# Recognition of the HicA toxin by an antibody Fv

The target was HicA, the toxin of a bacterial toxin-antitoxin system: MSARKHRHTLETIFAHPVSTNLDWKAVEHLVEYLGFEIEITKNNHAKIKAEDGSEVVVILPHHGSAIQSKDEVMKLRHFLEAQGIAPDSFEK

The starting Fv, numbered sequentially along each chain: VH: QVQLVQSGAEVKKPGASVKVSCKASGYTDDNLGIHWVRQAPGQGLEWMGYIYTDTGYTKYNEKFRGKATMTSDTSASTAYMELSSLRSDDTAVYYCARRLFPGSPLAYWGQGTTVTVSS VL: DIVMTQSPSTLSASVGDRVTITCKASQDIDDLLAWYQQKPGKAPKLLISDADDLESGVPSRFSGSGSGTEFTLTISSLQPDDFATYFCQQNTPKSRTFGQGTKLEIK

Predicted structure:
């Protein structure tokens, strides 16, 4: 189920201690599921734009598929928090 | 319950413009935008874009850029879509719609507004 | 743009039949696929989200499956209320393209 998969990705983004093994492909799918746009720049940055026009830029890994930077994970977490998104956002 | 109520049917001549309204009623404390979808007679559905009514931020399907202009009146909980330089192939039913929650598809739909363009 | 291609365009069936409608995406959309039912003069009604998630109040005879580029809507035992036009929609944020529709007619 899409909601269960994306909840798992959110739990990883919101984990304590901060994860250094956050799969970018999973983040990309989550962001698109939320209705957010992604643009990958030539400098290997992901510009993520929410439906209200708010933006964040996350630096992507040069090697492998995982975001390993604590700072980049926290940038993503803070952006999602500002959008009202948390691991339980898909529960009723 | 959230309801989307659209303005009534319009008959226009080629070259005119039309402005369709979509008023949200009921509980609407989320910030999910209003989407516009058209359906020409006997045809399928085409997504035109959306407007985030709180900020006025818009995203257009490029096919409709320059033809459609989406605006909003936040105090009236109303989104608008204006079609300019109408042609006969702009004849269609125009729907407003919105998502239920982040990640959902368009779950709430207005009743549709028929726009007829004829000489 | 992601092109959504439905098949068949028209399907004739009888009450009690099992019917299947297919939707193909021109590129990978993961499971960001919705199914809608539309009756004449009415707005579309959301049936299925995320390829296989049945919406509240939709009869259990409806089901969806697929991921990536190929998706199906199945009605396990067709009822009179099910004769309508069905649309798939890809729900990726850059565009939200619909398939051309499948008209389900009584045989």
């Amino acid at each position: 189920m899409s909601a269960r998969k994306h909840r798992h990705t959110l739990e990883t983004i919101f984990a304590h201690p901060v994860s250094t093994n956050l799969d970018w492909k999973a983040v990309e799918h989550l962001v698109e599921y939320l209705g957010f746009e992604i643009e990958i720049t030539k400098n290997n940055h992901a510009k993520i734009k929410a439906e209200d026009g708010s933006e964040v830029v996350v630096i992507l890994p040069h090697h492998g598929s995982a975001i390993q930077s604590k700072d980049e994970v926290m940038k993503l977490r803070h952006f999602l928090e500002a959008q009202g998104i948390a691991p339980d956002s898909f529960e009723k | 319950q959230v309801q989307l109520v659209q303005s009534g049917a319009e008959v226009k001549k080629p070259g005119a413009s039309v402005k369709v309204s979509c008023k949200a009623s009921g509980y609407t404390d989320d910030n999910l935008g209003i989407h516009w979808v058209r359906q020409a007679p006997g045809q399928g559905l085409e997504w035109m874009g959306y407007i985030y009514t709180d900020t006025g931020y818009t995203k257009y399907n490029e096919k409709f850029r320059g033809k459609a202009t989406m605006t909003s009146d936040t105090s009236a909980s109303t989104a608008y879509m204006e079609l300019s330089s109408l042609r006969s192939d702009d004849t269609a039913v125009y729907y407003c719609a919105r998502r239920l929650f982040p990640g959902s598809p368009l779950a709430y739909w207005g009743q549709g507004t028929t726009v007829t363009v004829s000489s | 743009d992601i092109v959504m291609t439905q098949s068949p365009s028209t399907l004739s069936a009888s009450v009690g039949d099992r019917v299947t409608i297919t939707c193909k995406a021109s590129q990978d959309i993961d499971d960001l696929l919705a199914w809608y039912q539309q009756k004449p003069g009415k707005a579309p009604k959301l049936l299925i989200s995320d390829a296989d998630d049945l919406e509240s109040g939709v009869p259990s005879r409806f089901s969806g499956s697929g991921s990536g580029t190929e998706f199906t809507l199945t009605i396990s035992s067709l009822q009179p209320d099910d004769f309508a036009t069905y649309f798939c929609q890809q729900n990726t944020p850059k565009s939200r393209t619909f398939g051309q529709g499948t008209k389900l007619e009584i045989k």

Every structure and binding effect described here is a computed estimate, and none was measured.

## The light-chain loops and their neighbours

The first variant combined H:Leu32His and L:Pro93Gly (H: and L: mark the antibody's heavy and light chains; target residues have no prefix). The leucine had only grazed Glu51, whereas the proline had rested against Glu32, Gly35, Phe36 and Glu37. With these replacements, the binder was predicted to grip the target worse, and it could not be placed reliably. Loss of the proline's packing was a plausible cause, though the two effects could not be separated.

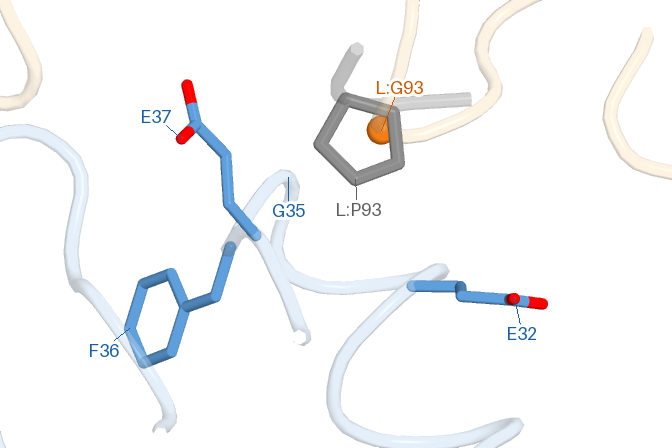
L:Pro93Gly beside Glu32, Gly35, Phe36 and Glu37, with the old side chain in gray, the new residue in orange and target residues in blue. Throughout, dashed lines are the polar contacts of just the one model drawn; only those that persist from model to model count as bonds in the text.

L:Asp31Asn and L:Asp50Ser altered aspartates that had hydrogen-bonded to Ser2 and Tyr33, respectively; the second had also lain against both residues. When these replacements entered the baseline, the best design so far, predicted binding held steady, and they were not kept. L:Asn31 preserved the bond to Ser2, L:Ser50 made only faint contact, and H:Tyr50 lost its bond to the Glu51 backbone. Neither negative charge seemed essential.

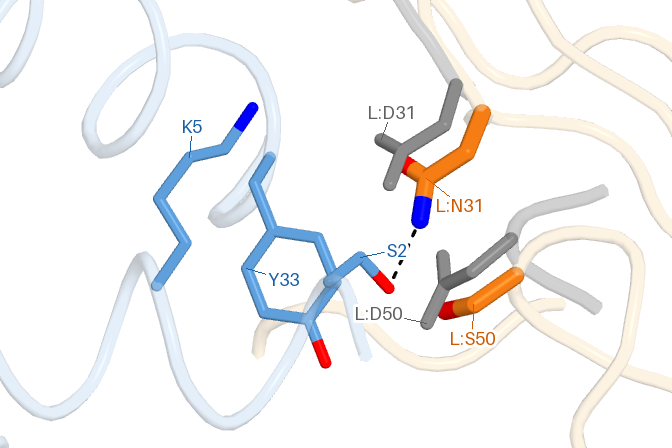
L:Asp50Ser and L:Asp31Asn with Ser2, Lys5 and Tyr33.

L:Arg96Leu replaced an arginine that had formed a salt bridge with Glu51. On this prediction, it would make binding weaker. No dependable structure emerged, but leucine cannot pair with a carboxylate, so the starting interface probably relied on a positive charge here.

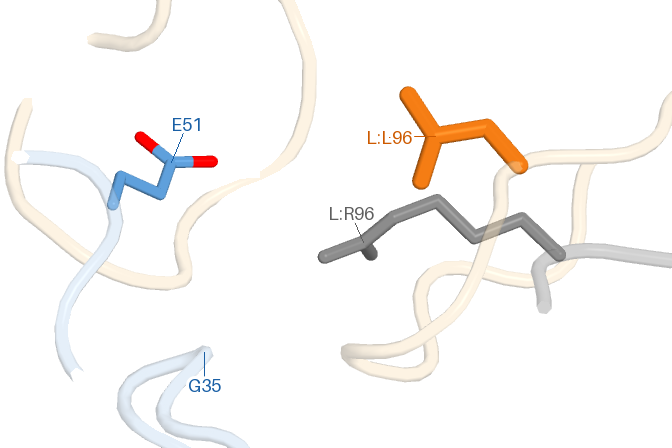
L:Arg96Leu near Gly35 and Glu51.

H:Thr55Val, L:Asp50Tyr and L:Pro93Ala came together. The threonine had brushed Asp52, the aspartate had met Ser2 and Tyr33, and the proline had covered the patch around Gly35. Weaker binding was computed, with no well-defined complex. Alanine may have covered that patch less well, although either companion could have contributed.

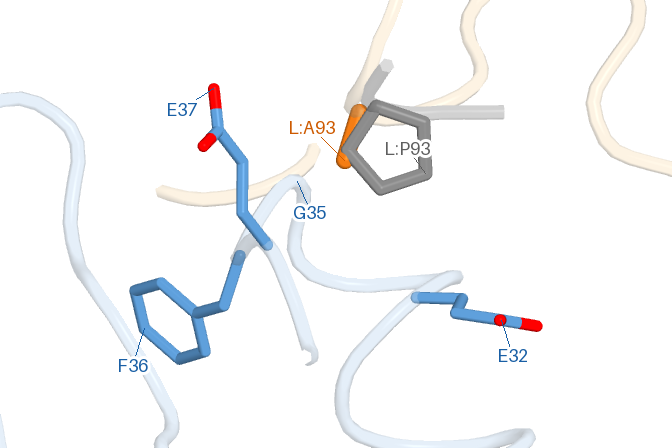
L:Pro93Ala with Glu32, Gly35, Phe36 and Glu37.

The next variant carried H:Gly103Ser, at the fringe of Tyr33 and Leu34; L:Asp30Glu, at a salt bridge with Lys5; and L:Pro93Met, at the Gly35 patch. In the calculation, the set appeared to compromise binding and left the binder's position uncertain. Every side chain had grown, so crowding was one possible explanation.

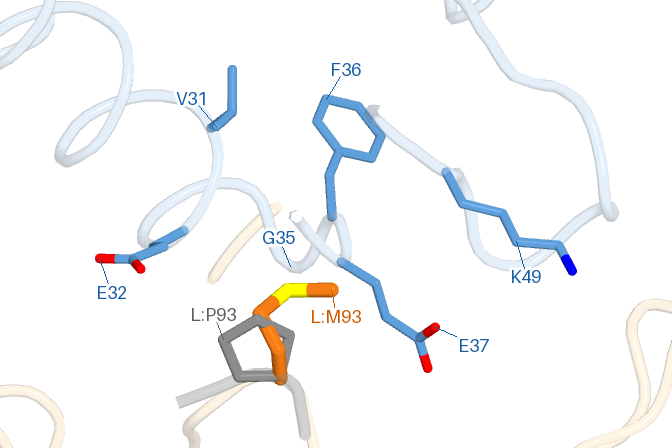
L:Pro93Met among Val31, Glu32, Gly35, Phe36, Glu37 and Lys49.

## The heavy chain at the Glu51 loop and Ile85

H:Tyr57Asn, H:Arg99Met and L:Asp50Tyr were tried together. H:Tyr57 had lain along Glu51, Asp52 and Gly53; H:Arg99 had paired with Glu51 and hydrogen-bonded to the Leu34 backbone; L:Asp50 had contacted Ser2 and Tyr33. With these changes, the modelled binder held the target less well. Its contacts could not be resolved, but giving up both an aromatic face and a positive charge beside an acidic loop was probably costly.

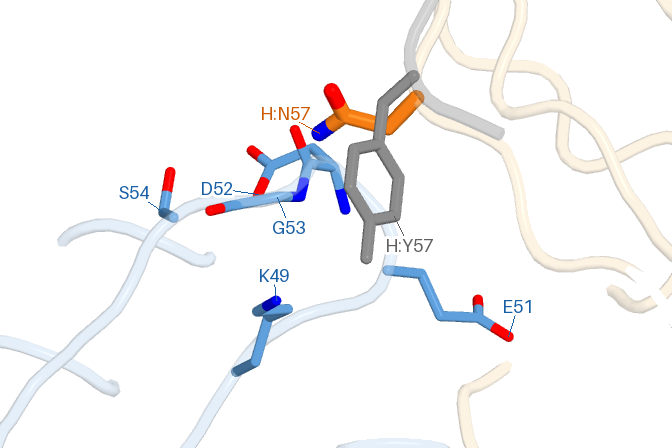
H:Tyr57Asn, laid onto the baseline pose, with Lys49, Glu51, Asp52, Gly53 and Ser54.

H:Tyr50Asn changed a residue that had pressed against Glu51 and hydrogen-bonded to its backbone. When it was introduced alone, predicted binding declined, and no trustworthy arrangement was found. Asparagine can form hydrogen bonds, but presumably lacked the reach and surface of tyrosine.

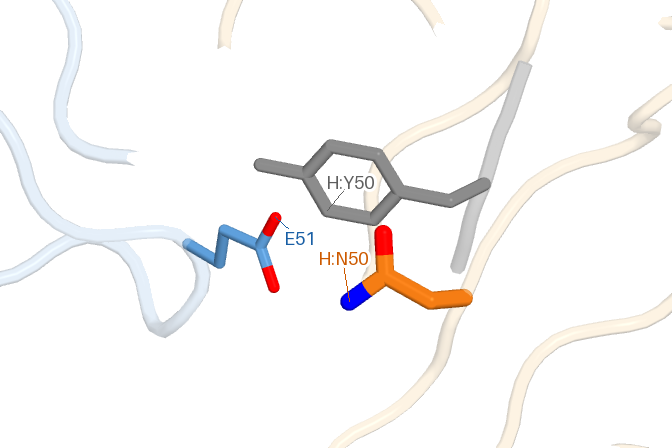
H:Tyr50Asn beside Glu51.

H:Tyr50Trp revisited that Glu51 contact, accompanied by L:Asp30Glu at the Lys5 salt bridge. By the prediction, the pair would weaken binding. The complex was too uncertain to show why; tryptophan might have fitted the tyrosine's space poorly, but the longer acid could also have mattered.

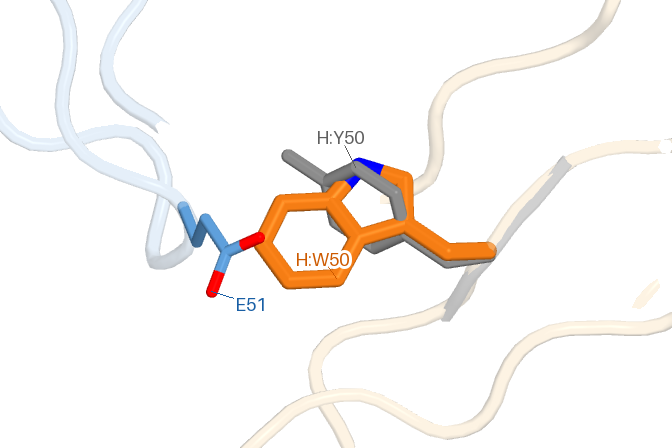
H:Tyr50Trp, superimposed on the baseline pose, beside Glu51.

H:Pro102Asn, L:Asp50Leu and L:Asp53Ser altered, in turn, a contact with Ile85, contacts with Ser2 and Tyr33, and a glancing approach to Met1. The computed result was weaker binding, without a settled pose. A polar amide may have suited Ile85 poorly, although this was not tested alone. The starting design remained the baseline.

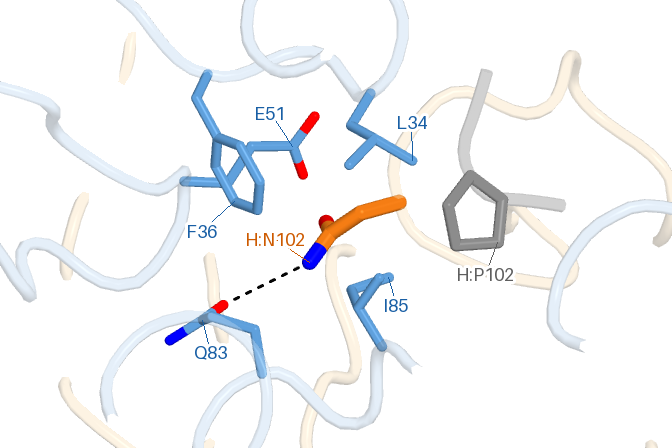
H:Pro102Asn with Leu34, Phe36, Glu51, Gln83 and Ile85.

## The light chain along the Glu32 helix and Glu37 strand

L:Lys94Pro replaced a CDR-L3 lysine that had scarcely reached Ile38. In the model it appeared to boost binding, and the variant became the baseline. The new proline lay against Glu37. Because proline restricts backbone rotation, it may have steadied the loop as well as adding contact surface.

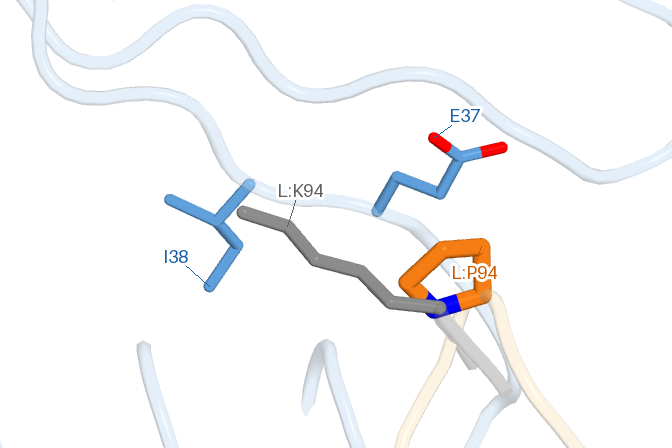
L:Lys94Pro beside Glu37 and Ile38.

L:Asp30Tyr and L:Thr92Lys followed. The aspartate had paired with Lys5, and the threonine had only skimmed Glu32. With both replacements, the binder was predicted to grip far better, and both were carried forward.

L:Tyr30 lay against His29 and Glu32 and hydrogen-bonded to the latter, while L:Lys92 also settled against Glu32. Elsewhere, L:Asp31 gained a hydrogen bond to His29. Glu51 gained bonds from H:His35 and the H:Gly33 backbone, while losing its backbone bond to H:Tyr50 and its salt bridge with L:Arg96, which now seemed dispensable. An aromatic ring on the helix and a positive charge near its glutamate plausibly reseated the interface, but neither replacement could be credited alone.

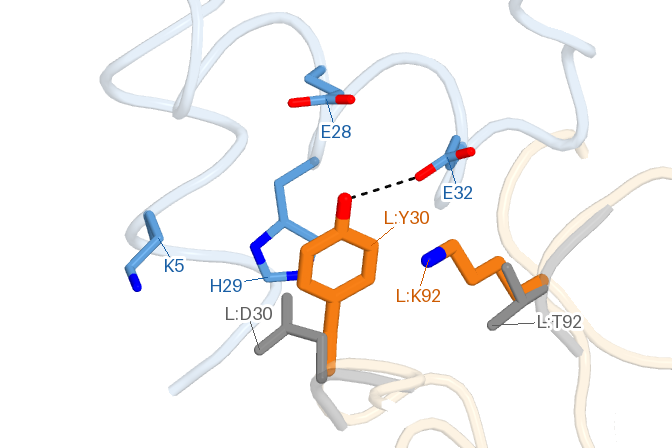
L:Asp30Tyr and L:Thr92Lys with Lys5, Glu28, His29 and Glu32.

L:Pro93Gly was then made by itself, where the proline still met Glu32, Gly35, Phe36 and Glu37. When it entered the new baseline, computed binding declined. Glycine made no lasting contact with the target. The bonds from H:His35 to Glu51 and L:Asp31 to His29 disappeared, as did the packing of L:Asp50 against Tyr33. Contacts gained by H:Tyr50 and H:Tyr52 with Glu51, and by H:Phe101 with Phe90, did not compensate. The proline probably supplied both a fitted surface and a stiffness that helped position the other loops.

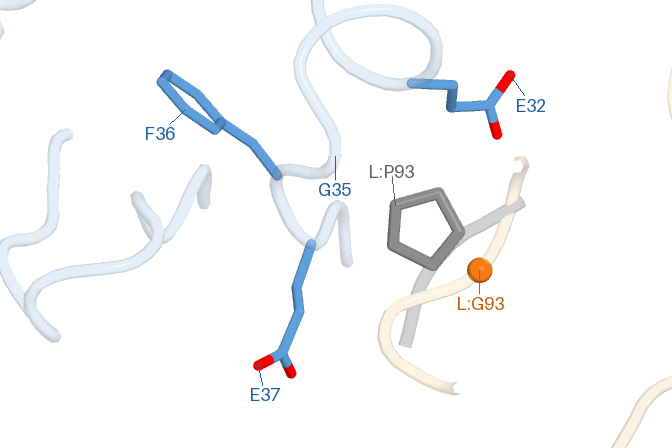
L:Pro93Gly facing Glu32, Gly35, Phe36 and Glu37.

## The acidic loop and the surface around Leu34

H:Tyr52Glu, H:Tyr57Arg and H:Lys59Ser all fell in CDR-H2. H:Tyr52 had contacted Asp52, H:Tyr57 had covered Lys49 and Glu51 through Gly53, and H:Lys59 had formed a salt bridge with Glu37. On this prediction, the set would make binding far weaker. No credible complex was obtained. Lost aromatic packing, an acid placed near Asp52 and the missing salt bridge could each have contributed.

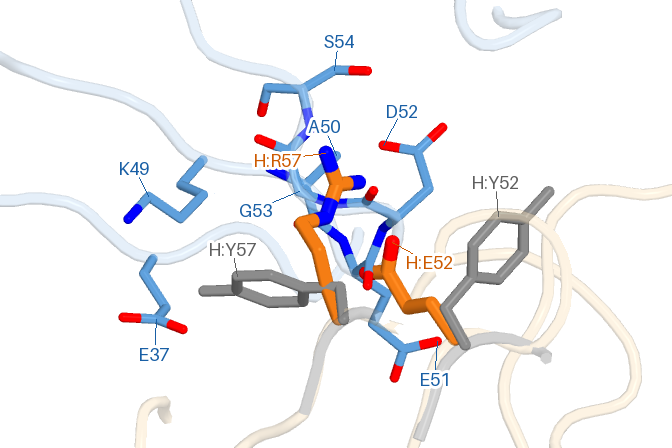
H:Tyr57Arg and H:Tyr52Glu, overlaid on the baseline pose, with Glu37 and Lys49 through Ser54.

Another variant joined H:Gly33Thr, H:Arg99Tyr and L:Asp31His. The glycine's backbone had bonded to Glu51, the arginine had linked Glu51 and the Leu34 backbone, and the aspartate had bonded to Ser2 and His29. Much weaker binding was computed, and the geometry remained undetermined. Tyrosine could not reproduce the arginine's charge pairing, a likely but unisolated cause.

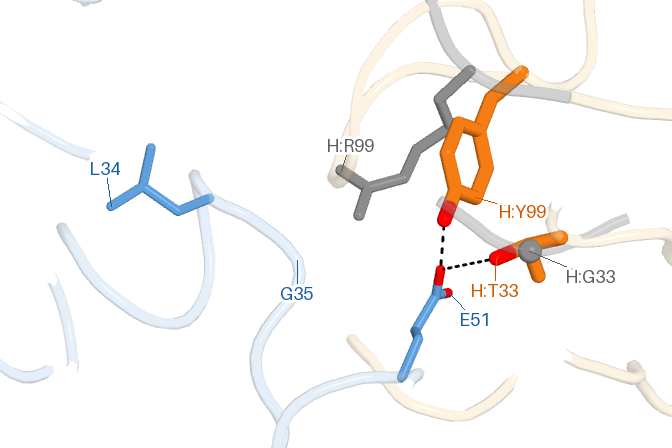
H:Arg99Tyr and H:Gly33Thr near Leu34, Gly35 and Glu51.

H:Arg99Tyr, at the same link between Glu51 and Leu34, was next combined with H:Tyr52Phe and L:Leu32Tyr. H:Tyr52 had leaned on Asp52, and L:Leu32 on Glu32 and Tyr33. In the calculation, this combination appeared to compromise binding severely, with no reliable placement. Every variant lacking H:Arg99 had fared worse, suggesting that it mattered, though here the lost hydroxyl or added bulk against the helix could also have been responsible.

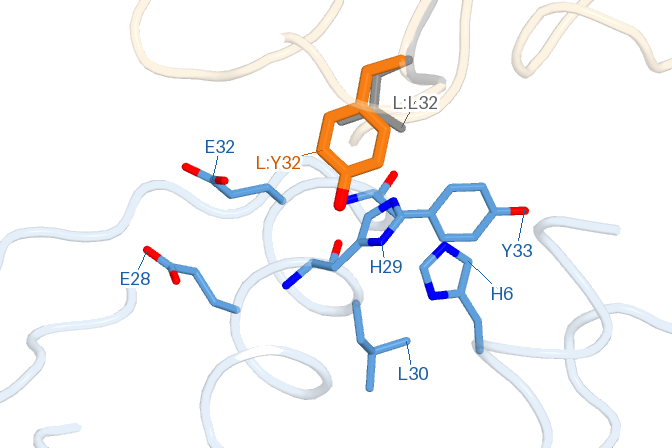
L:Leu32Tyr, laid onto the baseline pose, with His6, Glu28, His29, Leu30, Glu32 and Tyr33.

H:Tyr57Thr, H:Gly103Leu and L:Leu32Pro changed the ring over the Glu51 loop, the glycine bordering Tyr33 and Leu34, and the leucine against Glu32 and Tyr33. With these, the binder was expected to grip far worse. New contacts could not be assigned. The variant may have removed useful surface at H:57 and L:32 while adding bulk where H:103 had little room.

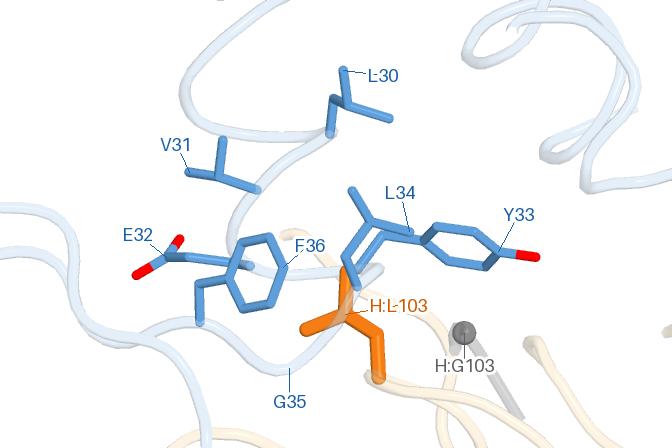
H:Gly103Leu, superimposed on the baseline pose, beside Leu30 through Phe36.

H:Tyr50Phe and L:Pro93Ala altered the rings that had rested against Glu51 and the Gly35 patch, respectively. When they were introduced, predicted binding declined sharply, and no clear pose remained. The result agreed with every earlier replacement of L:Pro93. The H:Tyr50 hydroxyl might also have mattered, although it had made no hydrogen bond to the target in this baseline.

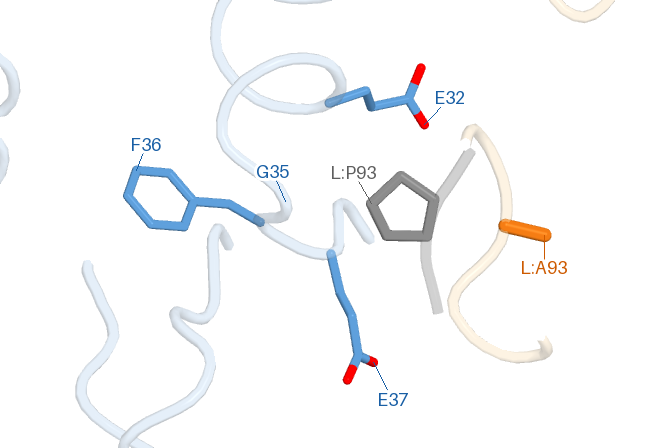
L:Pro93Ala, overlaid on the baseline pose, with Glu32, Gly35, Phe36 and Glu37.

H:Thr55Asn, H:Phe101Arg and H:Pro102Leu were made together. The threonine and phenylalanine had only grazed Asp52 and Tyr33, respectively, while the proline had sat against Ile85. On this prediction, the set would make binding stronger, and it became the baseline.

H:Asn55 hydrogen-bonded to the Asp52 backbone, and H:Leu102 reached Phe36 as well as Ile85. H:Arg101 found no consistent partner, and L:Tyr30 ceased to lie against Glu32. The added bond and broader hydrophobic contact were the likeliest sources of the gain, but their shares were unknown.

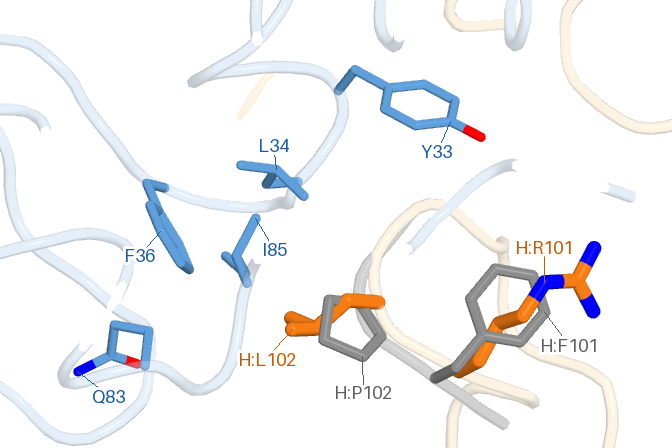
H:Pro102Leu and H:Phe101Arg with Tyr33, Leu34, Phe36, Gln83 and Ile85.

## The interface as a whole

The best design carried H:Thr55Asn, H:Phe101Arg, H:Pro102Leu, L:Asp30Tyr, L:Thr92Lys and L:Lys94Pro. It was predicted to bind far better than the start, through a confidently modelled interface.

Its sequence was: VH: QVQLVQSGAEVKKPGASVKVSCKASGYTDDNLGIHWVRQAPGQGLEWMGYIYTDNGYTKYNEKFRGKATMTSDTSASTAYMELSSLRSDDTAVYYCARRLRLGSPLAYWGQGTTVTVSS VL: DIVMTQSPSTLSASVGDRVTITCKASQDIYDLLAWYQQKPGKAPKLLISDADDLESGVPSRFSGSGSGTEFTLTISSLQPDDFATYFCQQNKPPSRTFGQGTKLEIK

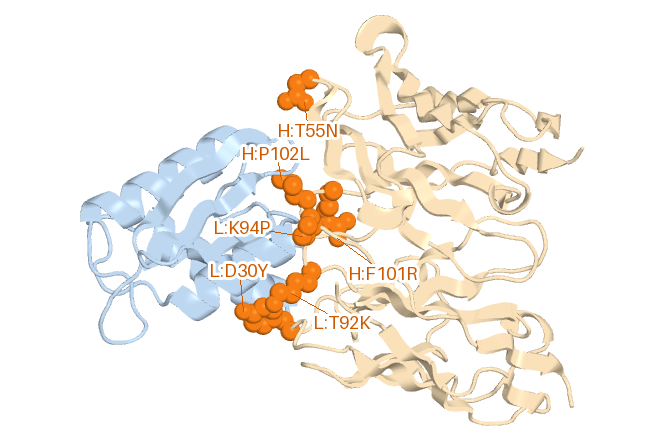
The final complex, with the target in pale blue, the binder in pale orange and side chains that differ from the start as orange spheres.

In the heavy chain, the predictions favored aromatic surface and hydrogen-bonding groups around the Glu51 loop. H:Tyr50, H:Tyr52 and H:Tyr57 covered it, and in the final model H:Tyr50 and H:Asn55 bonded to its backbone. Positive side chains at H:99 and H:59 paired with Glu51 and Glu37, while nonpolar H:Leu102 met Phe36 and Ile85.

In the light chain, they favored proline at L:93 and L:94, where the target passed from helix to strand; each was supported by a single replacement. Along the helix they favored aromatic L:Tyr30, which finally lay against Lys25 and His29 and bonded to Glu28, together with L:Lys92 at Glu32 and L:Leu32 at Glu32 and Tyr33. L:31 and L:50 tolerated small, neutral polar residues.

The predictions argued most clearly against replacing L:Pro93 or shortening H:Tyr50 and, in the starting interface, against exchanging L:Arg96 for a nonpolar residue. Less directly, since the evidence came from combined replacements, they disfavored removing the other CDR-H2 tyrosines or the charges at H:59 and H:99, and adding bulk at H:103 or L:50.